# Designing a minibinder against an Asp23/Gls24 family protein

The target was an Asp23/Gls24 family envelope stress response protein from Herbidospora, or possibly one domain of it.

Target sequence: MTTSTGPDARRIAETVASCPGVAALLAGPFGTVATYLPGGSVTGVRLRDEVVEIHVAVRYGRPIPEIVAEVREAVGPLIGDRRVDVMVDDVTETEEARKVGSS

Starting minibinder, 93 residues: SKYKFVVKKYKEKDEKDPDKELDVFVVILIDENGEIQASKREKYPEEFLNPAEVVVDRVEKDFGIDMSEEFKKELIKKIKNIDDNSEVEMDYD

The two are predicted to dock like this:
Amino acid sequence: MTTSTGPDARRIAETVASCPGVAALLAGPFGTVATYLPGGSVTGVRLRDEVVEIHVAVRYGRPIPEIVAEVREAVGPLIGDRRVDVMVDDVTETEEARKVGSS
Amino acid sequence: SKYKFVVKKYKEKDEKDPDKELDVFVVILIDENGEIQASKREKYPEEFLNPAEVVVDRVEKDFGIDMSEEFKKELIKKIKNIDDNSEVEMDYD
Repeated sequence: MTTSTGPDARRIAETVASCPGVAALLAGPFGTVATYLPGGSVTGVRLRDEVVEIHVAVRYGRPIPEIVAEVREAVGPLIGDRRVDVMVDDVTETEEARKVGSS
Repeated sequence: SKYKFVVKKYKEKDEKDPDKELDVFVVILIDENGEIQASKREKYPEEFLNPAEVVVDRVEKDFGIDMSEEFKKELIKKIKNIDDNSEVEMDYD
């Protein structure tokens, strides 16, 4: 599967957004993480030669490694030989312990 | 070691108050092949005391991992000594 086309990035984003632990795709710390296509951009996905970089907000409650594994498994069929780097930039639901240091 | 923590620190301007800065920590757990197993970004007001202890406690909880007290003390020490725009590493098993 080629990895340079815009449709792949949209499919990746849609697949990530469907993962139960993912609350949203995010543009990253500087608002720059996207794949730019003729018809517009795909926020939160950056395609590189050997890596798909994905930025997300996750739902509070499950261990982050489990959510990362879900995302990686779900996008695996779409990315060929690339690895997936899942960056968690925010946790969206708070019990009591989120009043300090949340992203 | 099978895993490694990488903790990065930088400053970010507060969008609501440009005269204030935030301390930002990015904590990454990677395996021996460089694959990211977990990550988390934490922001703290500049005046917040002792963010390193809170960062480590939240990482233990949110990553669902067990850190010995000795491991936590060492990681906290490394995080306290990070210069802006720098990082530290620590092996984790």

The site ran along a target strand containing D85, M87 and V88, flanked by a helix bearing I64, P65 and R72 and a loop around P29. The binder laid its third strand along the target strand, with its first helix beside target I64. All structures and binding changes described here were predicted by computation, not observed experimentally.

## The third strand and its surroundings

Step 1 combined S39L, E42Q and D62Y. Binder S39 had hydrogen-bonded to the backbone of target V88, D62 had shared a backbone hydrogen bond with target I64, and E42 had no regular partner. The set was predicted to be severely damaging and gave no reliable binding mode. Losing the serine hydroxyl was one possible cause.

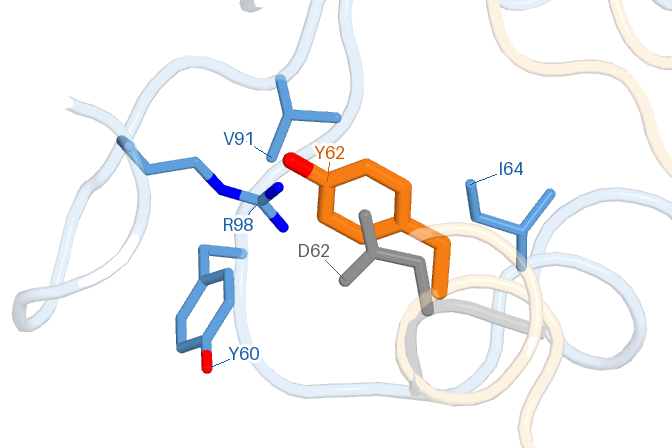
D62Y overlaid on the earlier pose near target Y60, I64 and V91, with the old side chain gray, the new one orange and target residues blue. In every panel, a dashed line is a polar contact in that particular model; only those that persist from model to model count as bonds in the text.

Step 2 made K13P, at a first-strand position without lasting target contact. It ranked higher than the start and was kept. The proline had no regular partner either, but binder E12 now lay against target F30, perhaps because proline restricted the neighboring backbone.

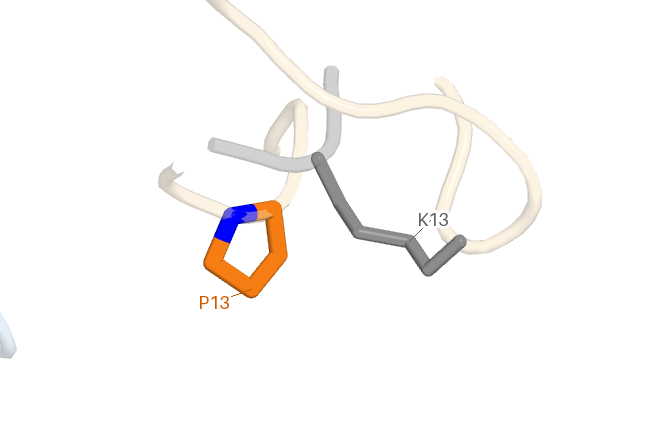
K13P, with no target residue close enough to draw.

Step 3 introduced I28L, A38I, R41V and F63L. Binder I28 had rested on target M87, and A38 and F63 on target I64 and P65. Binder R41 had touched target P29 and D89 while pairing backbones with V88. The variant ranked far below the best design so far and could not be placed confidently. All the replacements were hydrophobic, which suggested that shape mattered too.

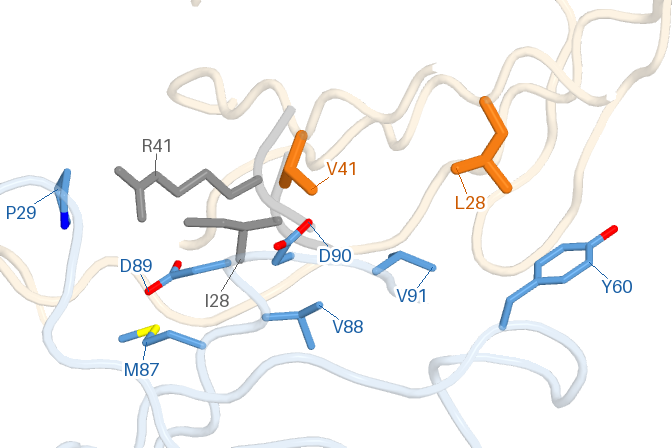
R41V and I28L near target P29, M87, V88 and D89.

Step 4 tried K43R, at a third-strand lysine with no consistent contact. It was predicted to be neutral and was not adopted. Arginine preserved the charge and likewise found no partner.

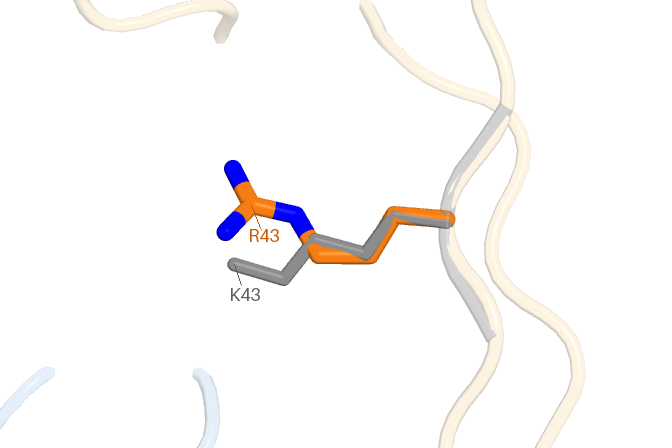
K43R, with no target residue within drawing range.

Step 5 made only A38T, where the alanine had sat against target I64 and P65. This was predicted to be strongly deleterious, leaving no dependable pose. The space probably suited a methyl group but not a larger, branched and partly polar side chain.

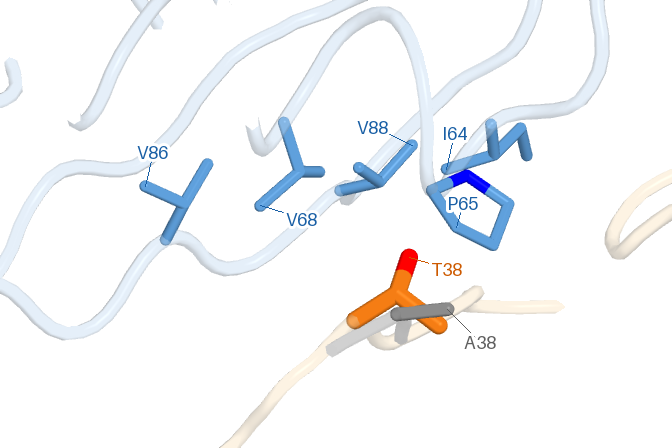
A38T among target I64, P65, V68, V86 and V88.

## The target loop and the strand pairing

Step 6 combined Y10L, E12L, I36Y and A38W. Binder Y10 and E12 had contacted target F30, and A38 had faced target I64 and P65. Binder I36 had lain on target D85, its backbone hydrogen-bonded to target R72. The variant underperformed badly in silico, with no credible placement. Given A38T, crowding by tryptophan was plausible, though not isolated.

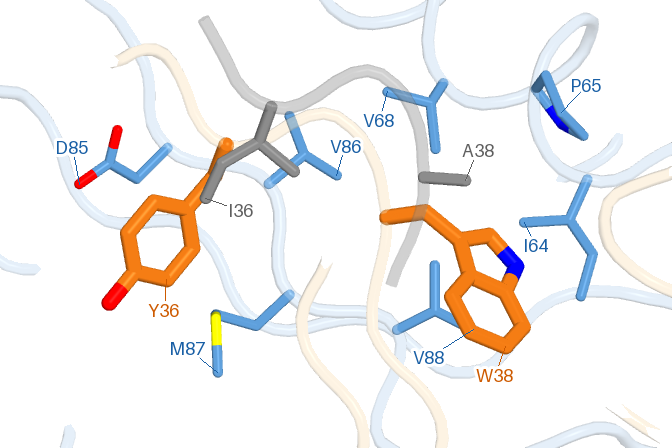
I36Y and A38W near target I64, P65, D85 and M87.

Step 7 brought K11A, E35T and I36V. Binder K11 had grazed target F30, E35 had only brushed target R72 in the best design so far, and I36 had engaged target R72 and D85. The result ranked far lower. Binder V36 kept its predecessor's contacts and T35 leaned on target R72, but A11 and E12 lost target F30. Weaker loop contact, or removing a negative charge near the arginine, may have contributed.

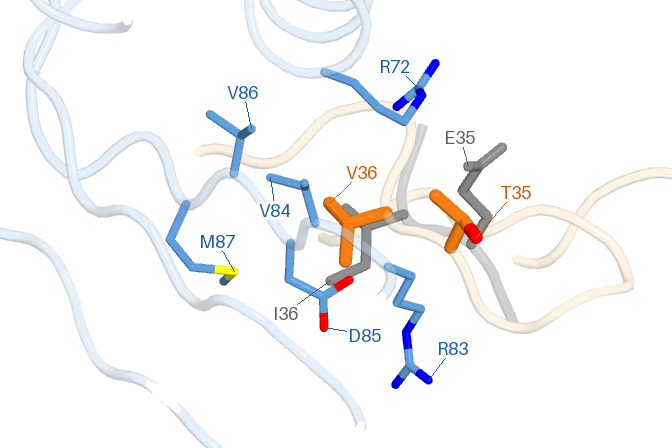
I36V and E35T beside target R72, R83 and D85.

Step 8 tested Q37W, R41V and D62F. Binder Q37 had skimmed target I64, P65 and V68, R41 had met target P29, V88 and D89, and D62 had engaged target I64. The combination was predicted to be very harmful, and no trustworthy complex emerged. Bulk against the target helix and loss of the arginine were both candidate causes.

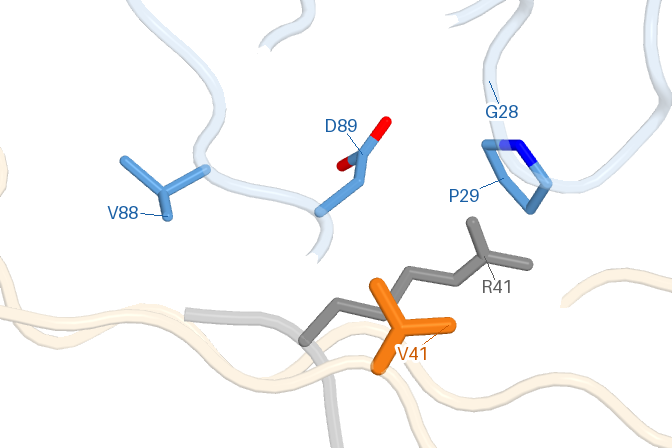
R41V near target G28, P29, V88 and D89.

Step 9 made K40L, replacing a lysine that had lain against target I64 and V91. It was predicted to be tolerated but was not retained. Leucine only brushed target I64, V88 and V91. Binder E12 also lost target F30, and S39 and R41 lost hydrogen bonds to target V86 and V88, respectively. The contacts did not explain why the ranking held.

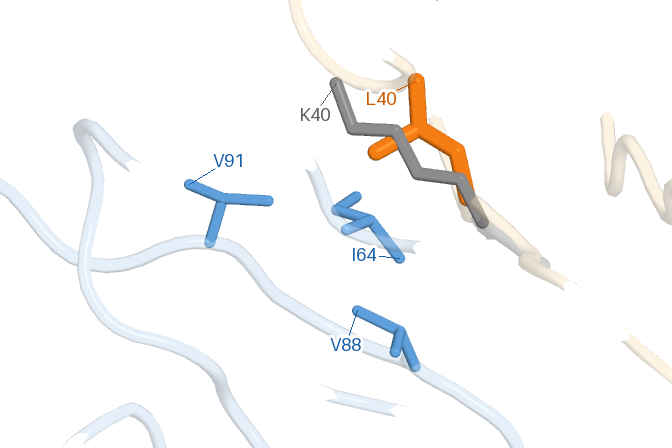
K40L beside target I64, V88 and V91.

Step 10 combined Y10K, I28S, I36E and R41I. In that order, the old residues had contacted target F30; M87; R72 and D85; and P29, V88 and D89. The variant ranked much lower, with its placement uncertain. Stripping hydrophobic surface and putting glutamate near target D85 could both have hurt.

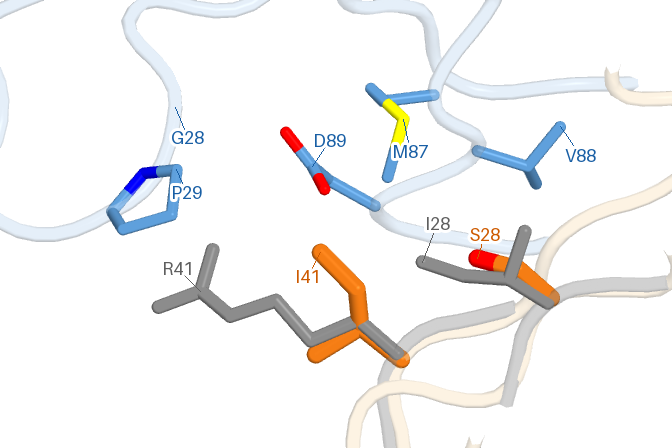
R41I and I28S overlaid on the earlier pose near target P29, M87 and D89.

## The patch around target I64 and the flanking loop

Step 11 introduced L29M, D62L and K72A. Binder L29 and K72 had lacked regular contacts, while D62 had touched target I64 and bonded to its backbone. The set was predicted to be beneficial, and all three mutations were carried forward. Binder L62 kept the backbone bond and nestled against target Y60, I64 and V91. Binder M29 grazed target P65, and K40 gained target D90. Leucine probably suited this hydrophobic patch better than aspartate, although its contribution was not separated from the others.

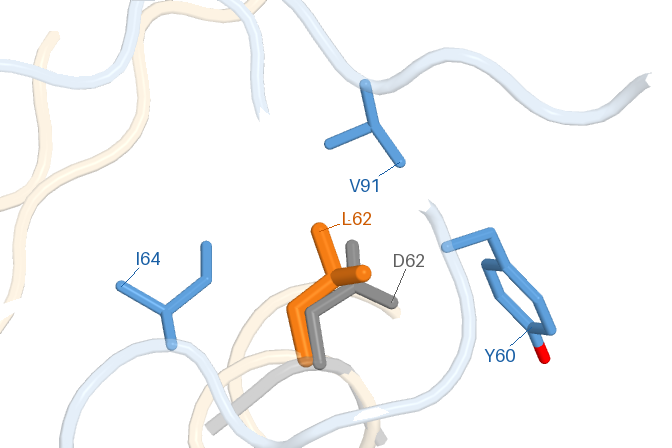
D62L beside target Y60, I64 and V91.

Step 12 made Y10F, V24S, Q37V and K61E. Binder Y10 had rested on target F30, Q37 had lightly touched target I64, P65, V68 and R72, and the other two had no steady partners. This variant outperformed its parent in silico and became the best design so far. Binder F10 and E12 now each reached target P29 as well as F30, E61 hydrogen-bonded to target Y60, and V37 kept the light contacts. Broader loop coverage and the new bond may have outweighed two losses: binder I36's bond to target R72 and binder A38's contact with target I64.

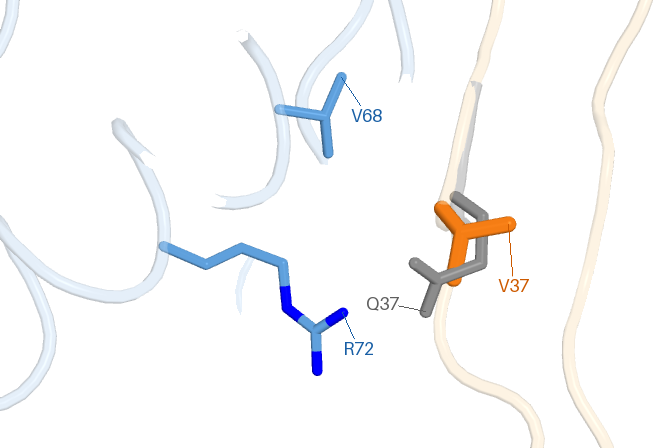
Q37V near target V68 and R72.

Step 13 tried K11N, E12K and L62F. Binder K11 had brushed target F30, E12 had covered target P29 and F30, and L62 had met target Y60, I64 and V91. The set was predicted to be damaging. Binder F62 kept the same partners and K12 bonded to the backbone of target P29. However, binder N11 and P13 lost target F30, K40 lost target V88, and F63 lost target P65, suggesting a looser overall fit.

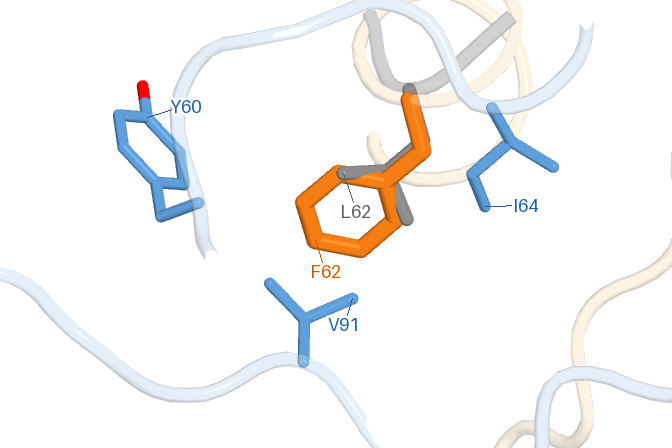
L62F beside target Y60, I64 and V91.

## Along the central strands

Step 14 combined F10L, E35W, R41M and F63N. Binder F10 had covered target P29 and F30, and F63 target I64 and P65. Binder E35 and R41 had formed salt bridges with target R72 and D89, respectively. The variant was predicted to be highly deleterious and lacked a convincing pose. Removing both charge pairs and both aromatic rings probably cost too much.

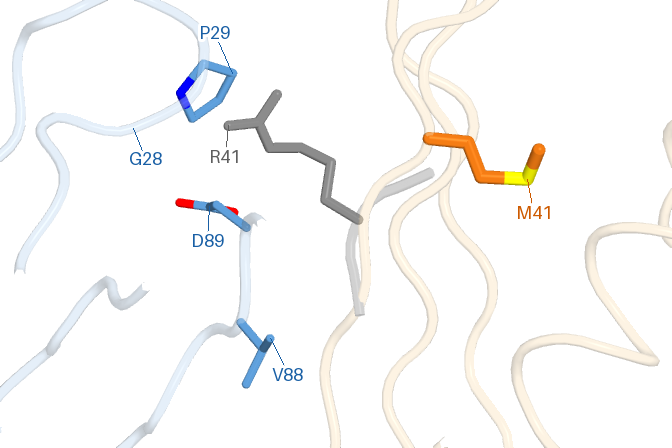
R41M overlaid on the earlier pose near target P29, V88 and D89.

Step 15 made V37F alone, where valine had skimmed target I64, P65, V68 and R72. It ranked far lower, with no reliable docking arrangement. Since glutamine and valine had both been accommodated, and the tryptophan-containing variant had also fared badly, a large ring probably crowded the target helix.

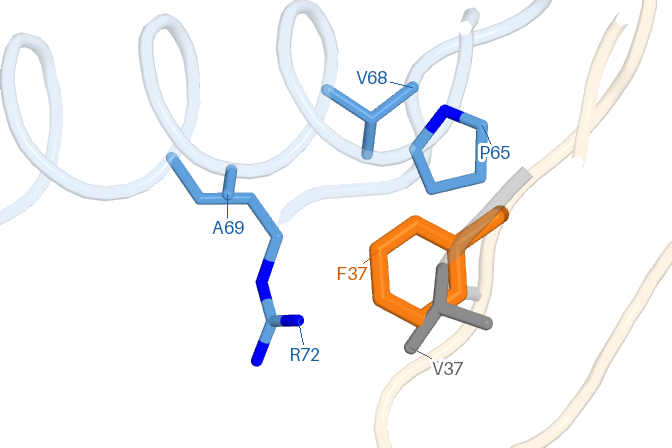
V37F overlaid on the earlier pose near target P65, V68, A69 and R72.

Step 16 introduced F10E, E12K and S39N. Binder F10 and E12 had lain against target P29 and F30. Binder S39 had touched target M87 and hydrogen-bonded to the backbone of target V86 and V88. The variant underperformed heavily in silico, and its binding mode was unresolved. Glutamate may have suited the nonpolar loop residues poorly, and asparagine may have been too long to reproduce serine's bonds.

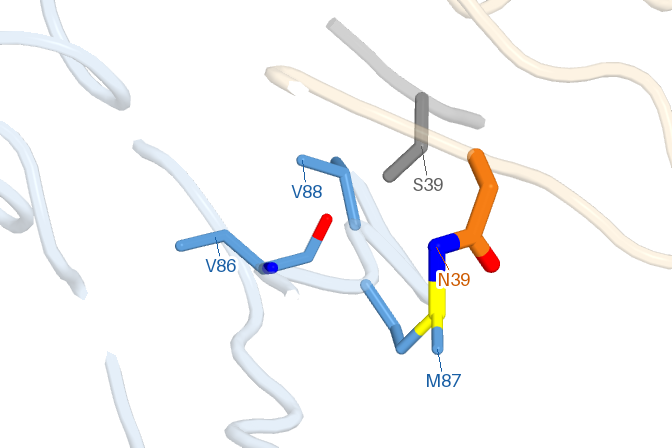
S39N beside target V86, M87 and V88.

Step 17 tested I28M, K40L, E60Q and K73S. Binder I28 had contacted target M87, K40 had spanned target I64, V88, D90 and V91, and the other two had no regular partners. The set was predicted to be harmless but offered no gain and was not kept. Binder M28 still met target M87, while L40 again made only glancing contacts, suggesting that both positions allowed some variation.

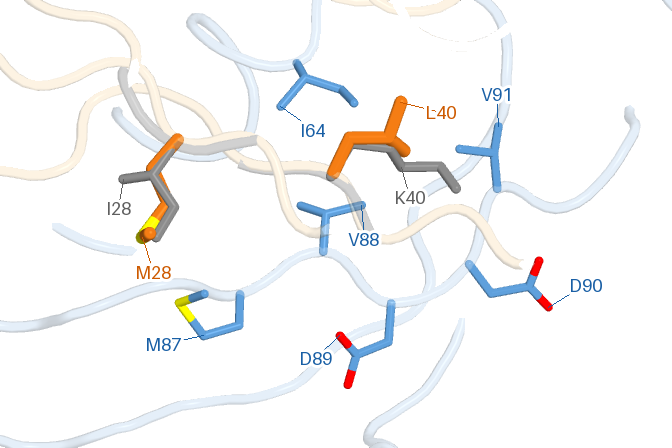
K40L and I28M near target I64, M87, V88 and V91.

## What this target wants from a binder

The best design came from step 12 and ranked far above the start. It carried Y10F, K13P, V24S, L29M, Q37V, K61E, D62L and K72A.

Final sequence: SKYKFVVKKFKEPDEKDPDKELDSFVVIMIDENGEIVASKREKYPEEFLNPAEVVVDRVEELFGIDMSEEFAKELIKKIKNIDDNSEVEMDYD

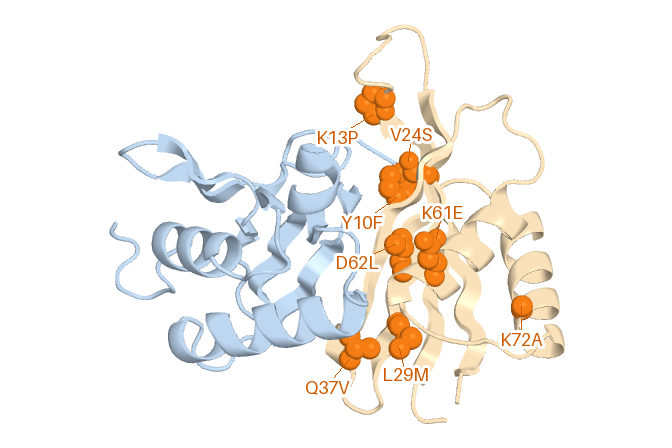
The final complex, with the target pale blue, the binder pale orange and side chains that differ from the start as orange spheres.

The predictions favored a closely fitted third strand on the binder: a small A38 against target P65, an S39 hydroxyl bonding to the target backbone, and E35 and R41 pairing with target R72 and D89. Binder I36 rested on target D85. Binder position 28 accepted isoleucine or methionine against target M87, and position 40 accepted lysine or leucine.

On one flank, they favored binder L62 and F63 around target I64, with E61 reaching target Y60. On the other, they favored binder F10, E12 and P13 over the target's P29 and F30 loop. Only K13P was shown to help the prediction by itself, as the other gains came in groups.

The clearest things to avoid were threonine at binder position 38 and phenylalanine at 37, and probably other bulky residues at either. Every variant replacing binder I36, S39, R41 or F63 also ranked far lower, though always alongside other mutations.